The binder covered a highly charged patch of its target, a bacterial monooxygenase. A run of acidic side chains lay along one part of the patch, a cluster of arginines along another, and a little hydrophobic strand surface sat between them. The binder was a 124-residue nanobody, numbered here sequentially along its chain rather than by an antibody scheme.

Target sequence: MSAEQGTYDWVGIVMAKSAEGDSVARVLGRREDVEVIEQPSFWEIKARDRLVIDFDDVSEELGFEVDGYAIQHEMSTHYGRLVATDDALMLFSDPLEAMEHLSR

Starting nanobody: QVQLQESGGGLEQAGDSLRLSCAASGLTDSRAWVGWFRQAPGKEREFVAYIKWRSGITYYTNSVKGRFTISRDNAKNTVYLQMNSLKPEDTAVYYCARNRRLPTGTSDSDDTYWGQGTQVTVSS

Backbone model:
Amino acid sequence: MSAEQGTYDWVGIVMAKSAEGDSVARVLGRREDVEVIEQPSFWEIKARDRLVIDFDDVSEELGFEVDGYAIQHEMSTHYGRLVATDDALMLFSDPLEAMEHLSR
Amino acid sequence: QVQLQESGGGLEQAGDSLRLSCAASGLTDSRAWVGWFRQAPGKEREFVAYIKWRSGITYYTNSVKGRFTISRDNAKNTVYLQMNSLKPEDTAVYYCARNRRLPTGTSDSDDTYWGQGTQVTVSS
């Protein structure tokens, strides 16, 4: 166990190098607070505390409409609490914040 | 054409509250993010809070989370920033902004429409 237990943790996704995955990497990579790591066969995309993947932004980058299912199909794994809404995929390190966005 | 008009800035003491308003006209694309950046003296302009016009999804920079609340009024085409528990480090010119995409941390000049800014000053 590390000596410091802060409130900040990494969240992230691993995306295939597909049209969808490339577009997610480009969209999120424009943010200064997001780190995009290119590997030979995939993208790792990470941020501290939270990550938001807006479907409108990805759709505009792709040139056609996509939803959370289409994006998740190209995601091999993630770390953090993933919440899917009608408009975005969101990842949170804080489970209480994630619960605020769950539909019930 | 998008036009943004801020109001509500002023001089406050630490611990006080203030509400900023941004009247947004010409906002025809509901897929936009609308919200606030701020620029303190000698610092780069930084993201504060945005709301997705279509869905109402909000996003805050960490330094204001829990203290600031962004909201919108669709009927008035207006975005509000409720600033509670103000601190001297919140002193800045606050800019209303509209972006096609979730904004970047410090700037996003090519896709951003800016208001003229409103000064918020917080004394200790």
């Amino acid at each position: 166990m590390s000596a410091e237990q802060g409130t900040y943790d990494w969240v992230g996704i691993v995306m295939a190098k597909s049209a969808e995955g490339d577009s997610v990497a480009r969209v999120l990579g424009r943010r200064e607070d997001v780190e995009v790591i290119e590997q030979p066969s995939f993208w790792e995309i990470k941020a501290r505390d939270r990550l938001v993947i807006d479907f409108d932004d990805v759709s505009e980058e792709l040139g056609f409409e996509v939803d959370g299912y289409a994006i998740q199909h190209e995601m091999s794994t993630h770390y953090g609490r993933l919440v899917a809404t009608d408009d975005a995929l969101m990842l949170f390190s804080d489970p209480l914040e994630a619960m605020e966005h769950l539909s019930r | 054409q998008v036009q943004l008009q801020e109001s509500g800035g002023g001089l406050e003491q630490a611990g006080d509250s203030l509400r900023l308003s941004c009247a947004a006209s010409g906002l025809t694309d509901s897929r936009a993010w609308v919200g606030w950046f701020r620029q303190a003296p000698g610092k780069e302009r930084e993201f504060v809070a945005y709301i997705k016009w279509r869905s109402g999804i909000t996003y805050y920079t960490n330094s204001v989370k829990g203290r600031f609340t962004i909201s919108r009024d669709n009927a008035k085409n207006t975005v509000y920033l409720q600033m509670n528990s103000l601190k001297p480090e919140d002193t800045a010119v606050y800019y209303c902004a509209r972006n096609r995409r979730l904004p970047t941390g410090t700037s996003d000049s090519d896709d951003t429409y800016w208001g003229q800014g409103t000064q918020v000053t917080v004394s200790s």

At the outset, the binder's Arg31, Lys52 and Arg54 converged on the target's Asp56, while its CDR3 loop reached the target's Arg30, Arg31 and Glu60. All structures and binding outcomes described here came from computational prediction, not from measurement. Each step applied a set of swaps to the template, meaning the best design so far.

## Step 1: Two arginines and a threonine

R31N and R54T replaced two binder arginines that formed salt bridges with target Asp56, the first also with Glu65. T104E replaced a threonine resting against target Arg30 and Arg31. Next to the template, the variant was predicted to bind far worse. No reliable pose emerged, perhaps because two positive charges had been withdrawn from the acidic patch.

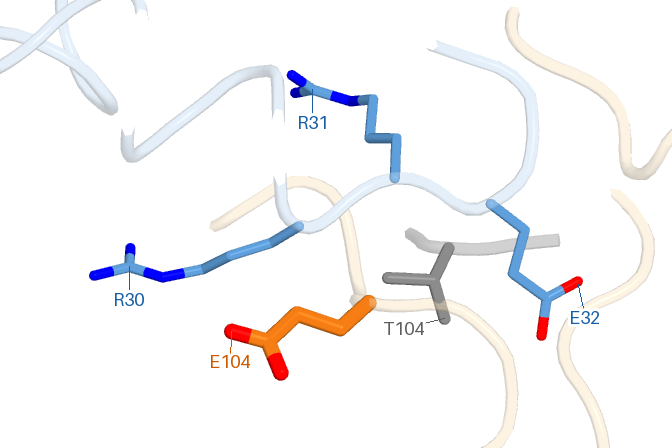
T104E beside target Arg30, Arg31 and Glu32, with the old side chain gray, the new one orange and target residues blue. Only one of the repeated predictions is pictured each time, with dashes for its possible hydrogen bonds; some don't hold up in repeat predictions, and the text doesn't count them.

## Step 2: One swap in each loop

R31K shortened the binder's partner for target Asp56 and Glu65. T58D changed a residue with no steady contact, and P103E a proline that grazed target Arg31. According to the structural model, the three greatly increased binding, and the variant became the template.

Lys31 still lay against target Asp56 but formed a salt bridge only with Glu65. Asp58 gained a salt bridge and a backbone hydrogen bond to target Arg50, and Glu103 settled against target Arg30. The binder's Tyr59 also reached target Asp33, and its Thr104 hydrogen-bonded to the backbone of target Arg30 and Glu32. Placing acids beside the target's arginines plausibly helped, although no swap was tested alone.

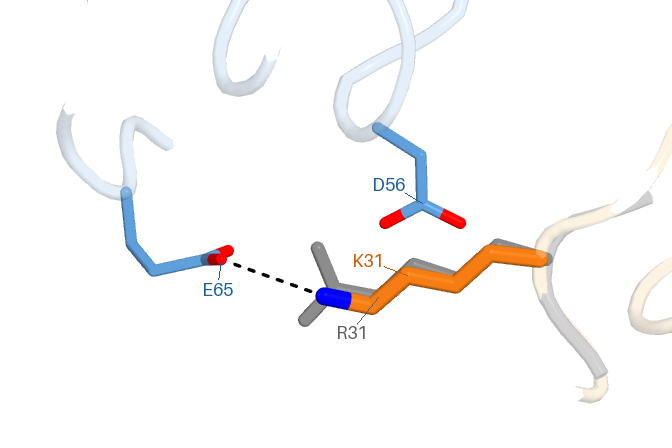
R31K with target Asp56 and Glu65.

## Step 3: Arginine, lysine and methionine

S55R replaced a serine against target Asp87, and R100K the salt-bridge partner of target Glu60. L102M changed a leucine that lay on target Arg31 and made a backbone hydrogen bond to Asp57. The mutant's predicted binding was sharply diminished.

Lys100 and Met102 kept the old contacts, and Arg55 added salt bridges to target Asp86 and Asp87. However, binder Lys52 lost its bridge to target Asp57, and binder Thr104 its backbone-to-backbone bond with target Arg30. The new ion pairs may have come at the cost of the fit elsewhere.

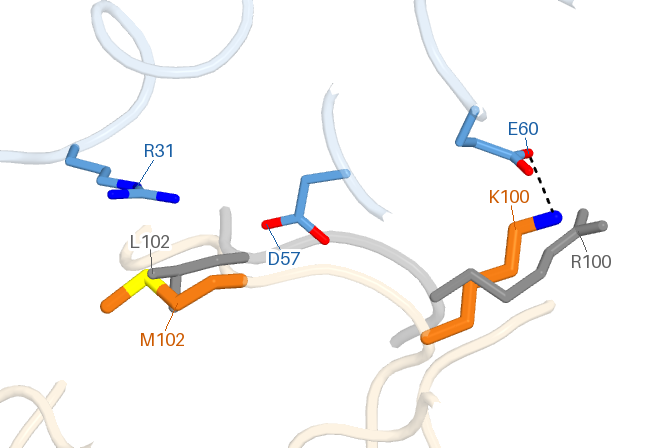
L102M and R100K with target Arg31, Asp57 and Glu60.

## Step 4: Two aromatic rings in CDR3

D58S removed the acid paired with target Arg50. L102Y and G105F put rings where the binder had pressed on target Arg31 and brushed Arg30. With these present, the binder's hold was expected to loosen greatly. The model could not place it confidently; the missing acid or crowding in CDR3 could have been responsible.

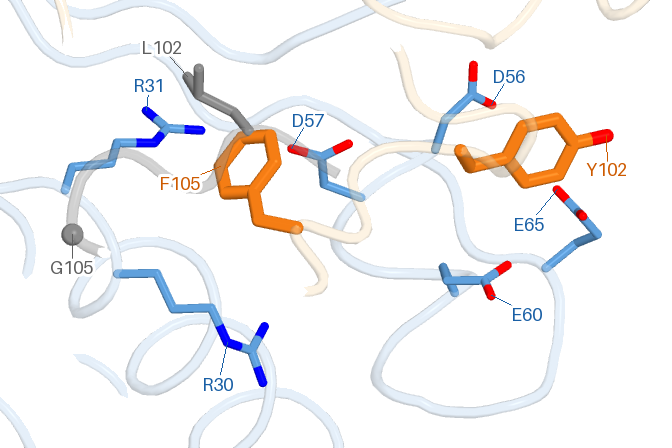
G105F and L102Y on the template's pose, with target Arg30, Arg31, Asp57 and Glu60.

## Step 5: Charges at positions 57 and 102

I57D and L102K gave charges to the binder's hydrophobic contacts with target Val52 and Arg31, respectively. In this variant, the modelled bond with the target was much weaker than in the template, and the pose was uncertain. An acid beside valine and a lysine beside arginine both seemed poor chemical matches.

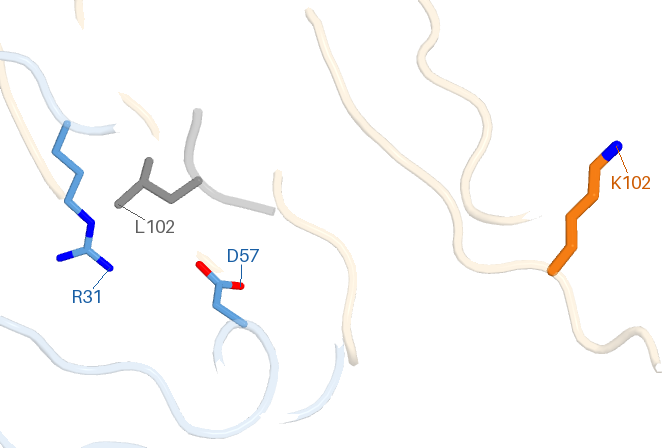
L102K on the template's pose, with target Arg31 and Asp57.

## Step 6: Lysines for rings

W33K replaced a tryptophan that lay on target Asp54 and Asp57 and hydrogen-bonded to the latter. Y59K replaced a tyrosine touching target Arg31 and Asp33. Compared with the template, the variant was predicted to bind much more weakly, with no dependable pose. Flexible lysines probably could not supply the rings' broad surfaces, even with acids nearby.

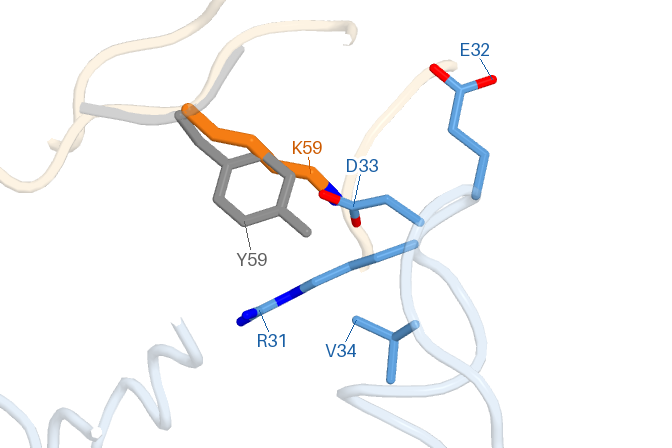
Y59K on the template's pose, with target Arg31, Glu32 and Asp33.

## Step 7: Tryptophan and the CDR3 arginines

W33Y reduced the ring against target Asp54 and Asp57, while R100G and R101Q removed the partners of target Glu60 and Glu61. According to the model, these swaps markedly decreased binding and left the pose unresolved. Binder Arg101 had sat near the like charge of target Arg30, but any relief was apparently outweighed, perhaps by the loss of two salt bridges.

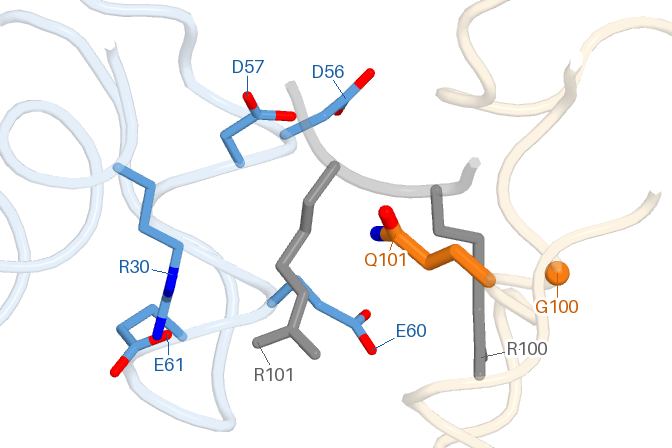
R101Q and R100G on the template's pose, with target Arg30, Glu60 and Glu61.

## Step 8: Three neighbours in CDR2

I57R, D58N and Y59Q altered consecutive binder residues that touched target Val52, Arg50, and Arg31 with Asp33, respectively. Computed binding of the mutant was greatly diminished, and no convincing complex formed. The stretch had become more positive while facing arginines, a likely handicap.

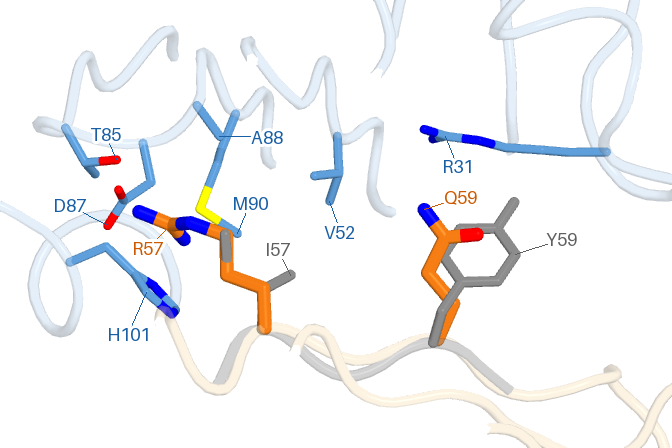
Y59Q and I57R on the template's pose, with target Arg31, Val52, Asp87 and Met90.

## Step 9: Tryptophan and glutamate

I57W enlarged the binder's contact with target Val52, and L102E made its contact with target Arg31 acidic. With both present, the hold was predicted to slacken considerably, and the binder found no settled position. Glutamate might have complemented the arginine, but it would also have approached target Asp57, and tryptophan may have been too bulky.

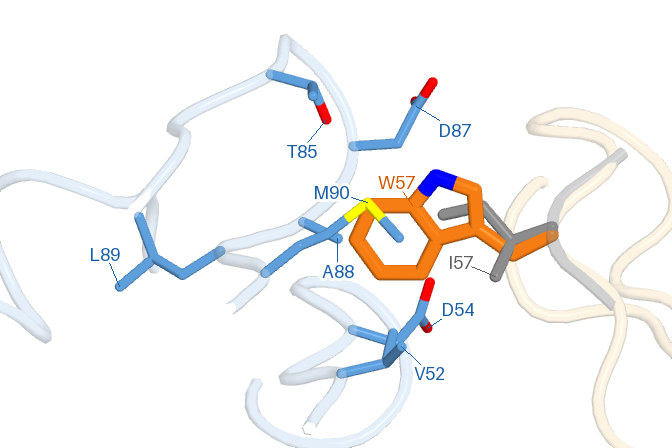
I57W on the template's pose, with target Val52, Ala88 and Met90.

## Step 10: Three hydrophobic swaps

R54I removed a salt bridge to target Asp56, L102I reshaped the side chain on target Arg31, and G105F enlarged the glycine near target Arg30. The variant's modelled bond was far weaker than the template's. Without a trustworthy pose, lost charge could not be separated from altered loop shape as the cause.

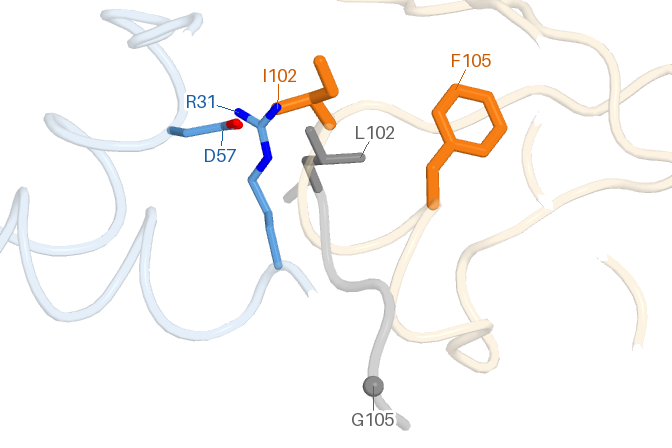
L102I and G105F with target Arg31 and Asp57.

## Step 11: Basic residues in CDR2

K52R changed the lysine bridging target Asp54, Asp56 and Asp57. S55H and Y59K changed the contacts with target Asp87 and with Arg31 and Asp33. Beside the template, the variant was predicted to bind far less well, in no definite pose. Arginine kept the charge but may have fitted less neatly among three acids, and the tyrosine ring was again missing.

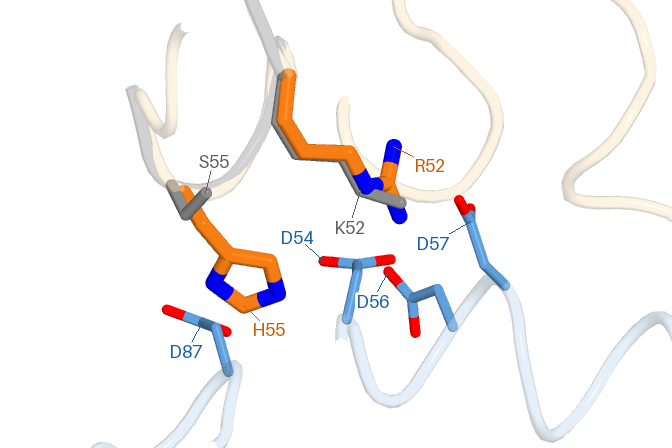
K52R and S55H on the template's pose, with target Asp54, Asp56, Asp57 and Asp87.

## Step 12: Asparagine, proline and tyrosine

I57N and D58P replaced the binder's contacts with target Val52 and Arg50. T104Y replaced the threonine bonded to the backbone of target Arg30 and Glu32. In the model, they decreased binding steeply and gave no clear pose. Proline lacks both a charge and a backbone NH, so it probably could not reproduce the aspartate's interactions.

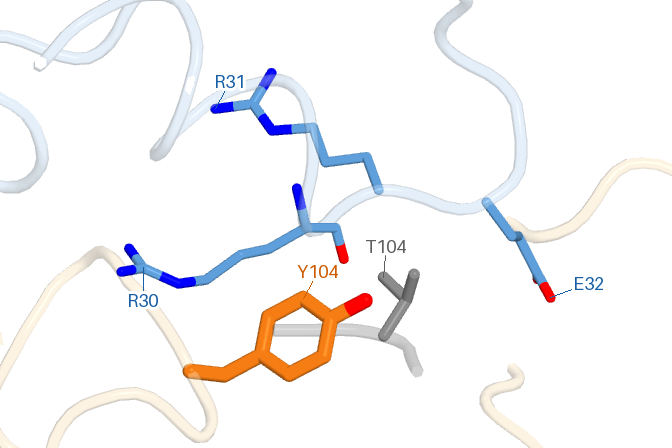
T104Y on the template's pose, with target Arg30, Arg31 and Glu32.

## Step 13: Three salt-bridge positions

R54K and D58E retained the charges facing target Asp56 and Arg50, whereas R101L removed the one paired with target Glu61. The mutant's predicted binding was heavily diminished, and its placement was unreliable. Side-chain length may have mattered as well as charge, though the leucine offered another explanation.

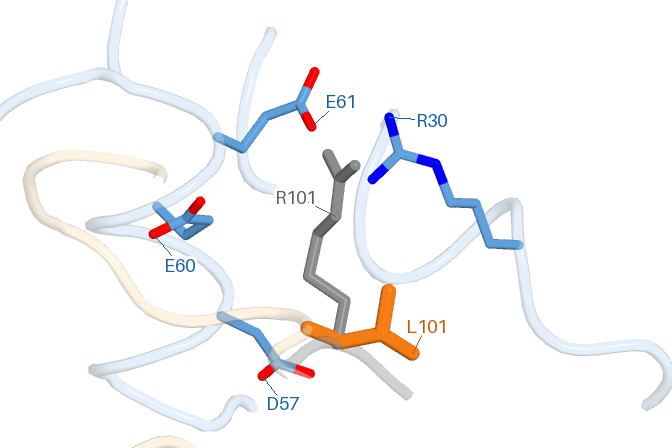
R101L on the template's pose, with target Arg30, Glu60 and Glu61.

## Step 14: Threonine, tyrosine and proline

I57T added polarity opposite target Val52, R100Y removed the salt bridge to target Glu60, and T104P changed the residue bonded to the backbone of target Arg30 and Glu32. Given these swaps, the hold was expected to weaken drastically. No credible pose remained, possibly because three separate anchors were disturbed.

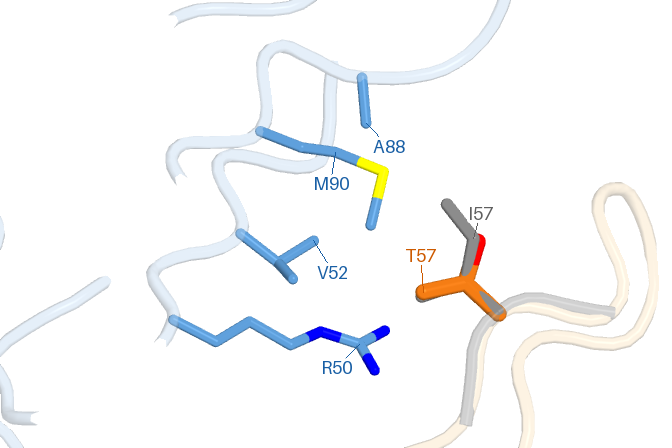
I57T on the template's pose, with target Arg50, Val52 and Met90.

## Step 15: Aliphatic chains and a histidine

R54L and R100I replaced the arginines paired with target Asp56 and Glu60, and L102H the leucine on target Arg31. The computed bond was much weaker than in the template, with the pose in doubt. Hydrocarbon side chains presumably offered the two target acids little in return for displacing their water.

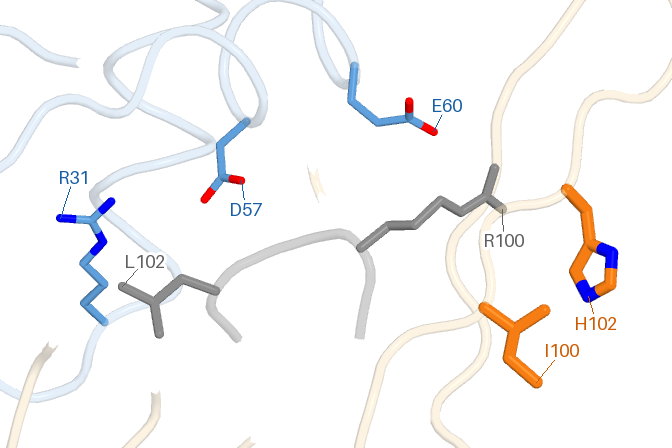
L102H and R100I on the template's pose, with target Arg31, Asp57 and Glu60.

## Step 16: Methionine and glutamine

K31M neutralized the binder residue touching target Asp56 and bridging Glu65. G105Q added a side chain where the glycine had skimmed target Arg30. Relative to the template, the variant was predicted to bind far worse and could not be positioned with confidence. Methionine resembles lysine in size, which suggested that the charge mattered, unless the loop needed its glycine.

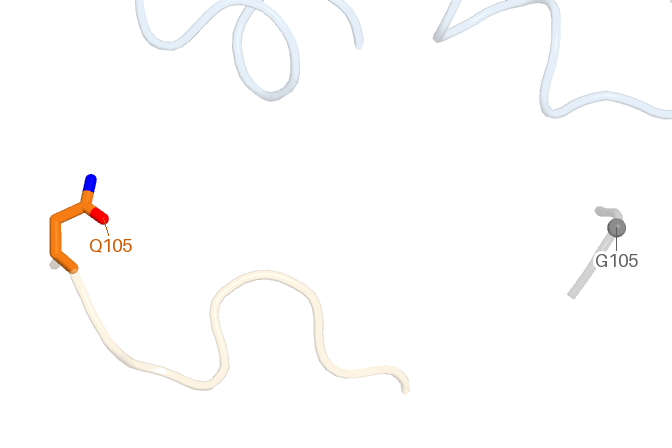
G105Q on the template's pose, with no target residue close enough to be drawn.

## Step 17: A pair in CDR1

K31R restored the starting arginine opposite target Asp56 and Glu65. W33Y replaced the tryptophan on target Asp54 and Asp57. According to the structural model, the pair increased binding, and the variant became the template.

Binder Arg31 bridged both of its acids, and Tyr33 kept the packing and hydrogen bond with target Asp57. Binder Arg54 now leaned on target Asp56 and Asp87, although Tyr59 let go of target Asp33 and Arg101 of target Glu61. A closer fit around target Asp56 may have outweighed these losses. The result also suggested that W33Y had not been the main difficulty in step 7.

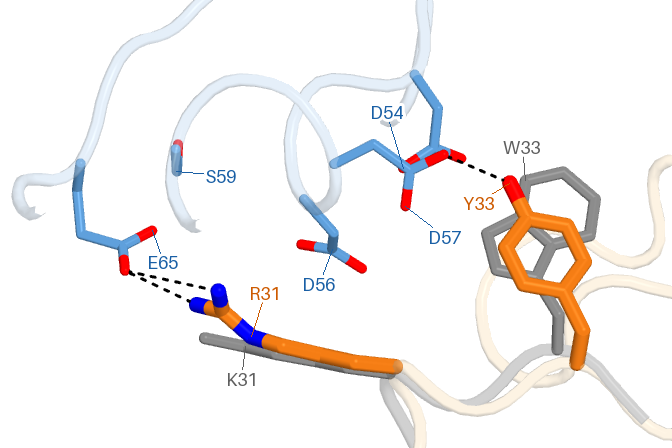
K31R and W33Y with target Asp54, Asp56, Asp57 and Glu65.

## Step 18: Ring sizes and a methyl group

Y33W returned tryptophan to the contact with target Asp57, and I57V trimmed the isoleucine now touching target Val52 and Met90. T104F enlarged a threonine that by then only grazed target Arg31 and Glu32. Predicted binding of the mutant was severely diminished, with no firm pose. Earlier templates had accommodated tryptophan, so the other two swaps were the likelier causes.

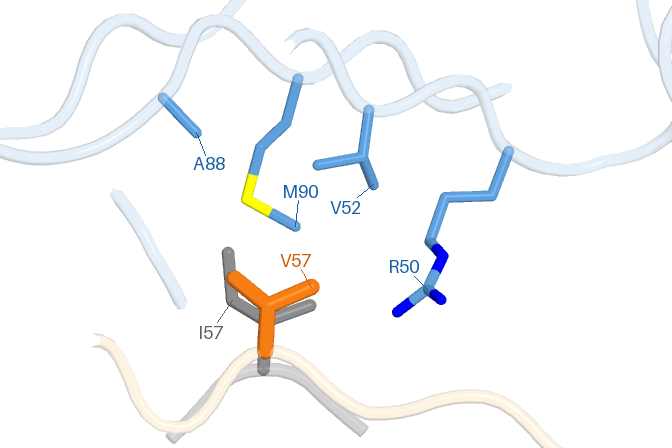
I57V on the template's pose, with target Val52, Ala88 and Met90.

## Step 19: Methionine, serine and glycine

V34M in CDR1, with N99S and D108G in CDR3, changed binder residues that had no steady contact with the target. With these present, the hold was predicted to tighten, and the swaps were kept.

None of the new residues made a steady contact either. However, the binder's framework residue Thr61 gained a hydrogen bond to target Glu32, while its Thr104 packed on that glutamate and regained the backbone bond with target Arg30. The swaps may have repositioned the loops, but the contacts did not reveal how.

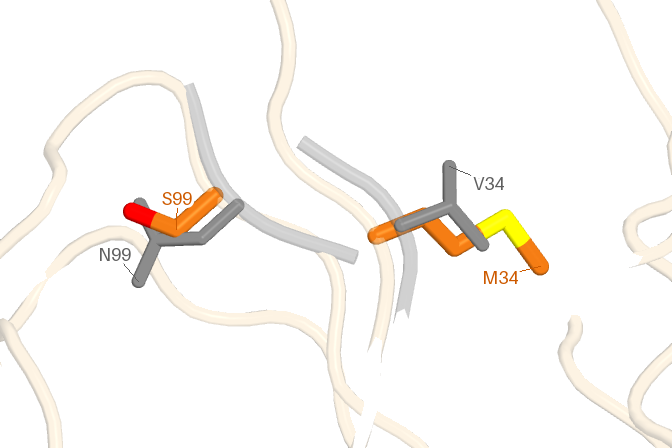
V34M and N99S, with no target residue close enough to be drawn.

## What the surface favored

The design from step 19 was the best overall, with a confidently modelled interface and far better predicted binding than the start. It carried W33Y, V34M, T58D, N99S, P103E and D108G.

Final nanobody: QVQLQESGGGLEQAGDSLRLSCAASGLTDSRAYMGWFRQAPGKEREFVAYIKWRSGIDYYTNSVKGRFTISRDNAKNTVYLQMNSLKPEDTAVYYCARSRRLETGTSGSDDTYWGQGTQVTVSS

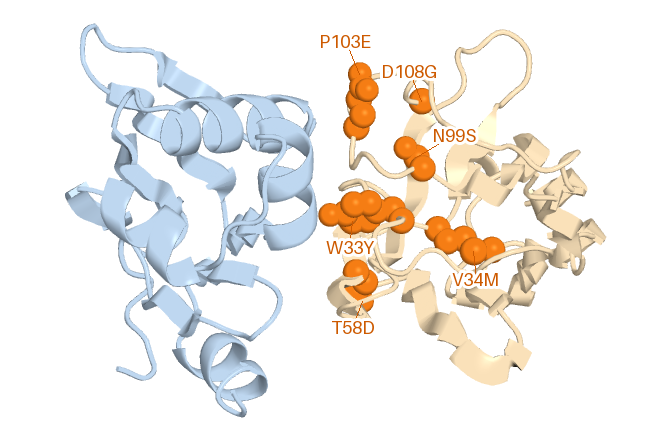
The final complex, with the target pale blue, the binder pale orange and side chains that differ from the start as orange spheres.

Because swaps always came in groups, preferences at single positions remained inferences. The predictions favored matching charge region by region. The binder's Arg31, Lys52 and Arg54 surrounded target Asp56, with the first two also reaching Glu65, Asp54 and Asp57, and its Arg100 paired with target Glu60. On the basic side, the favored binder residues were Asp58 and Glu103, facing target Arg50 and Arg30.

Among these charges, the model preferred uncharged side chains of suitable shape: a hydrogen-bonding ring at position 33 against target Asp57, Ile57 on target Val52 and Met90, Tyr59 and Leu102 on target Arg31, and Thr104 along the target's backbone. Small residues persisted at binder positions 55 and 105. The predictions argued against stripping positive charge from the acidic patch, putting charges in place of hydrophobic contacts, or adding bulk at binder positions 55, 57, 104 and 105.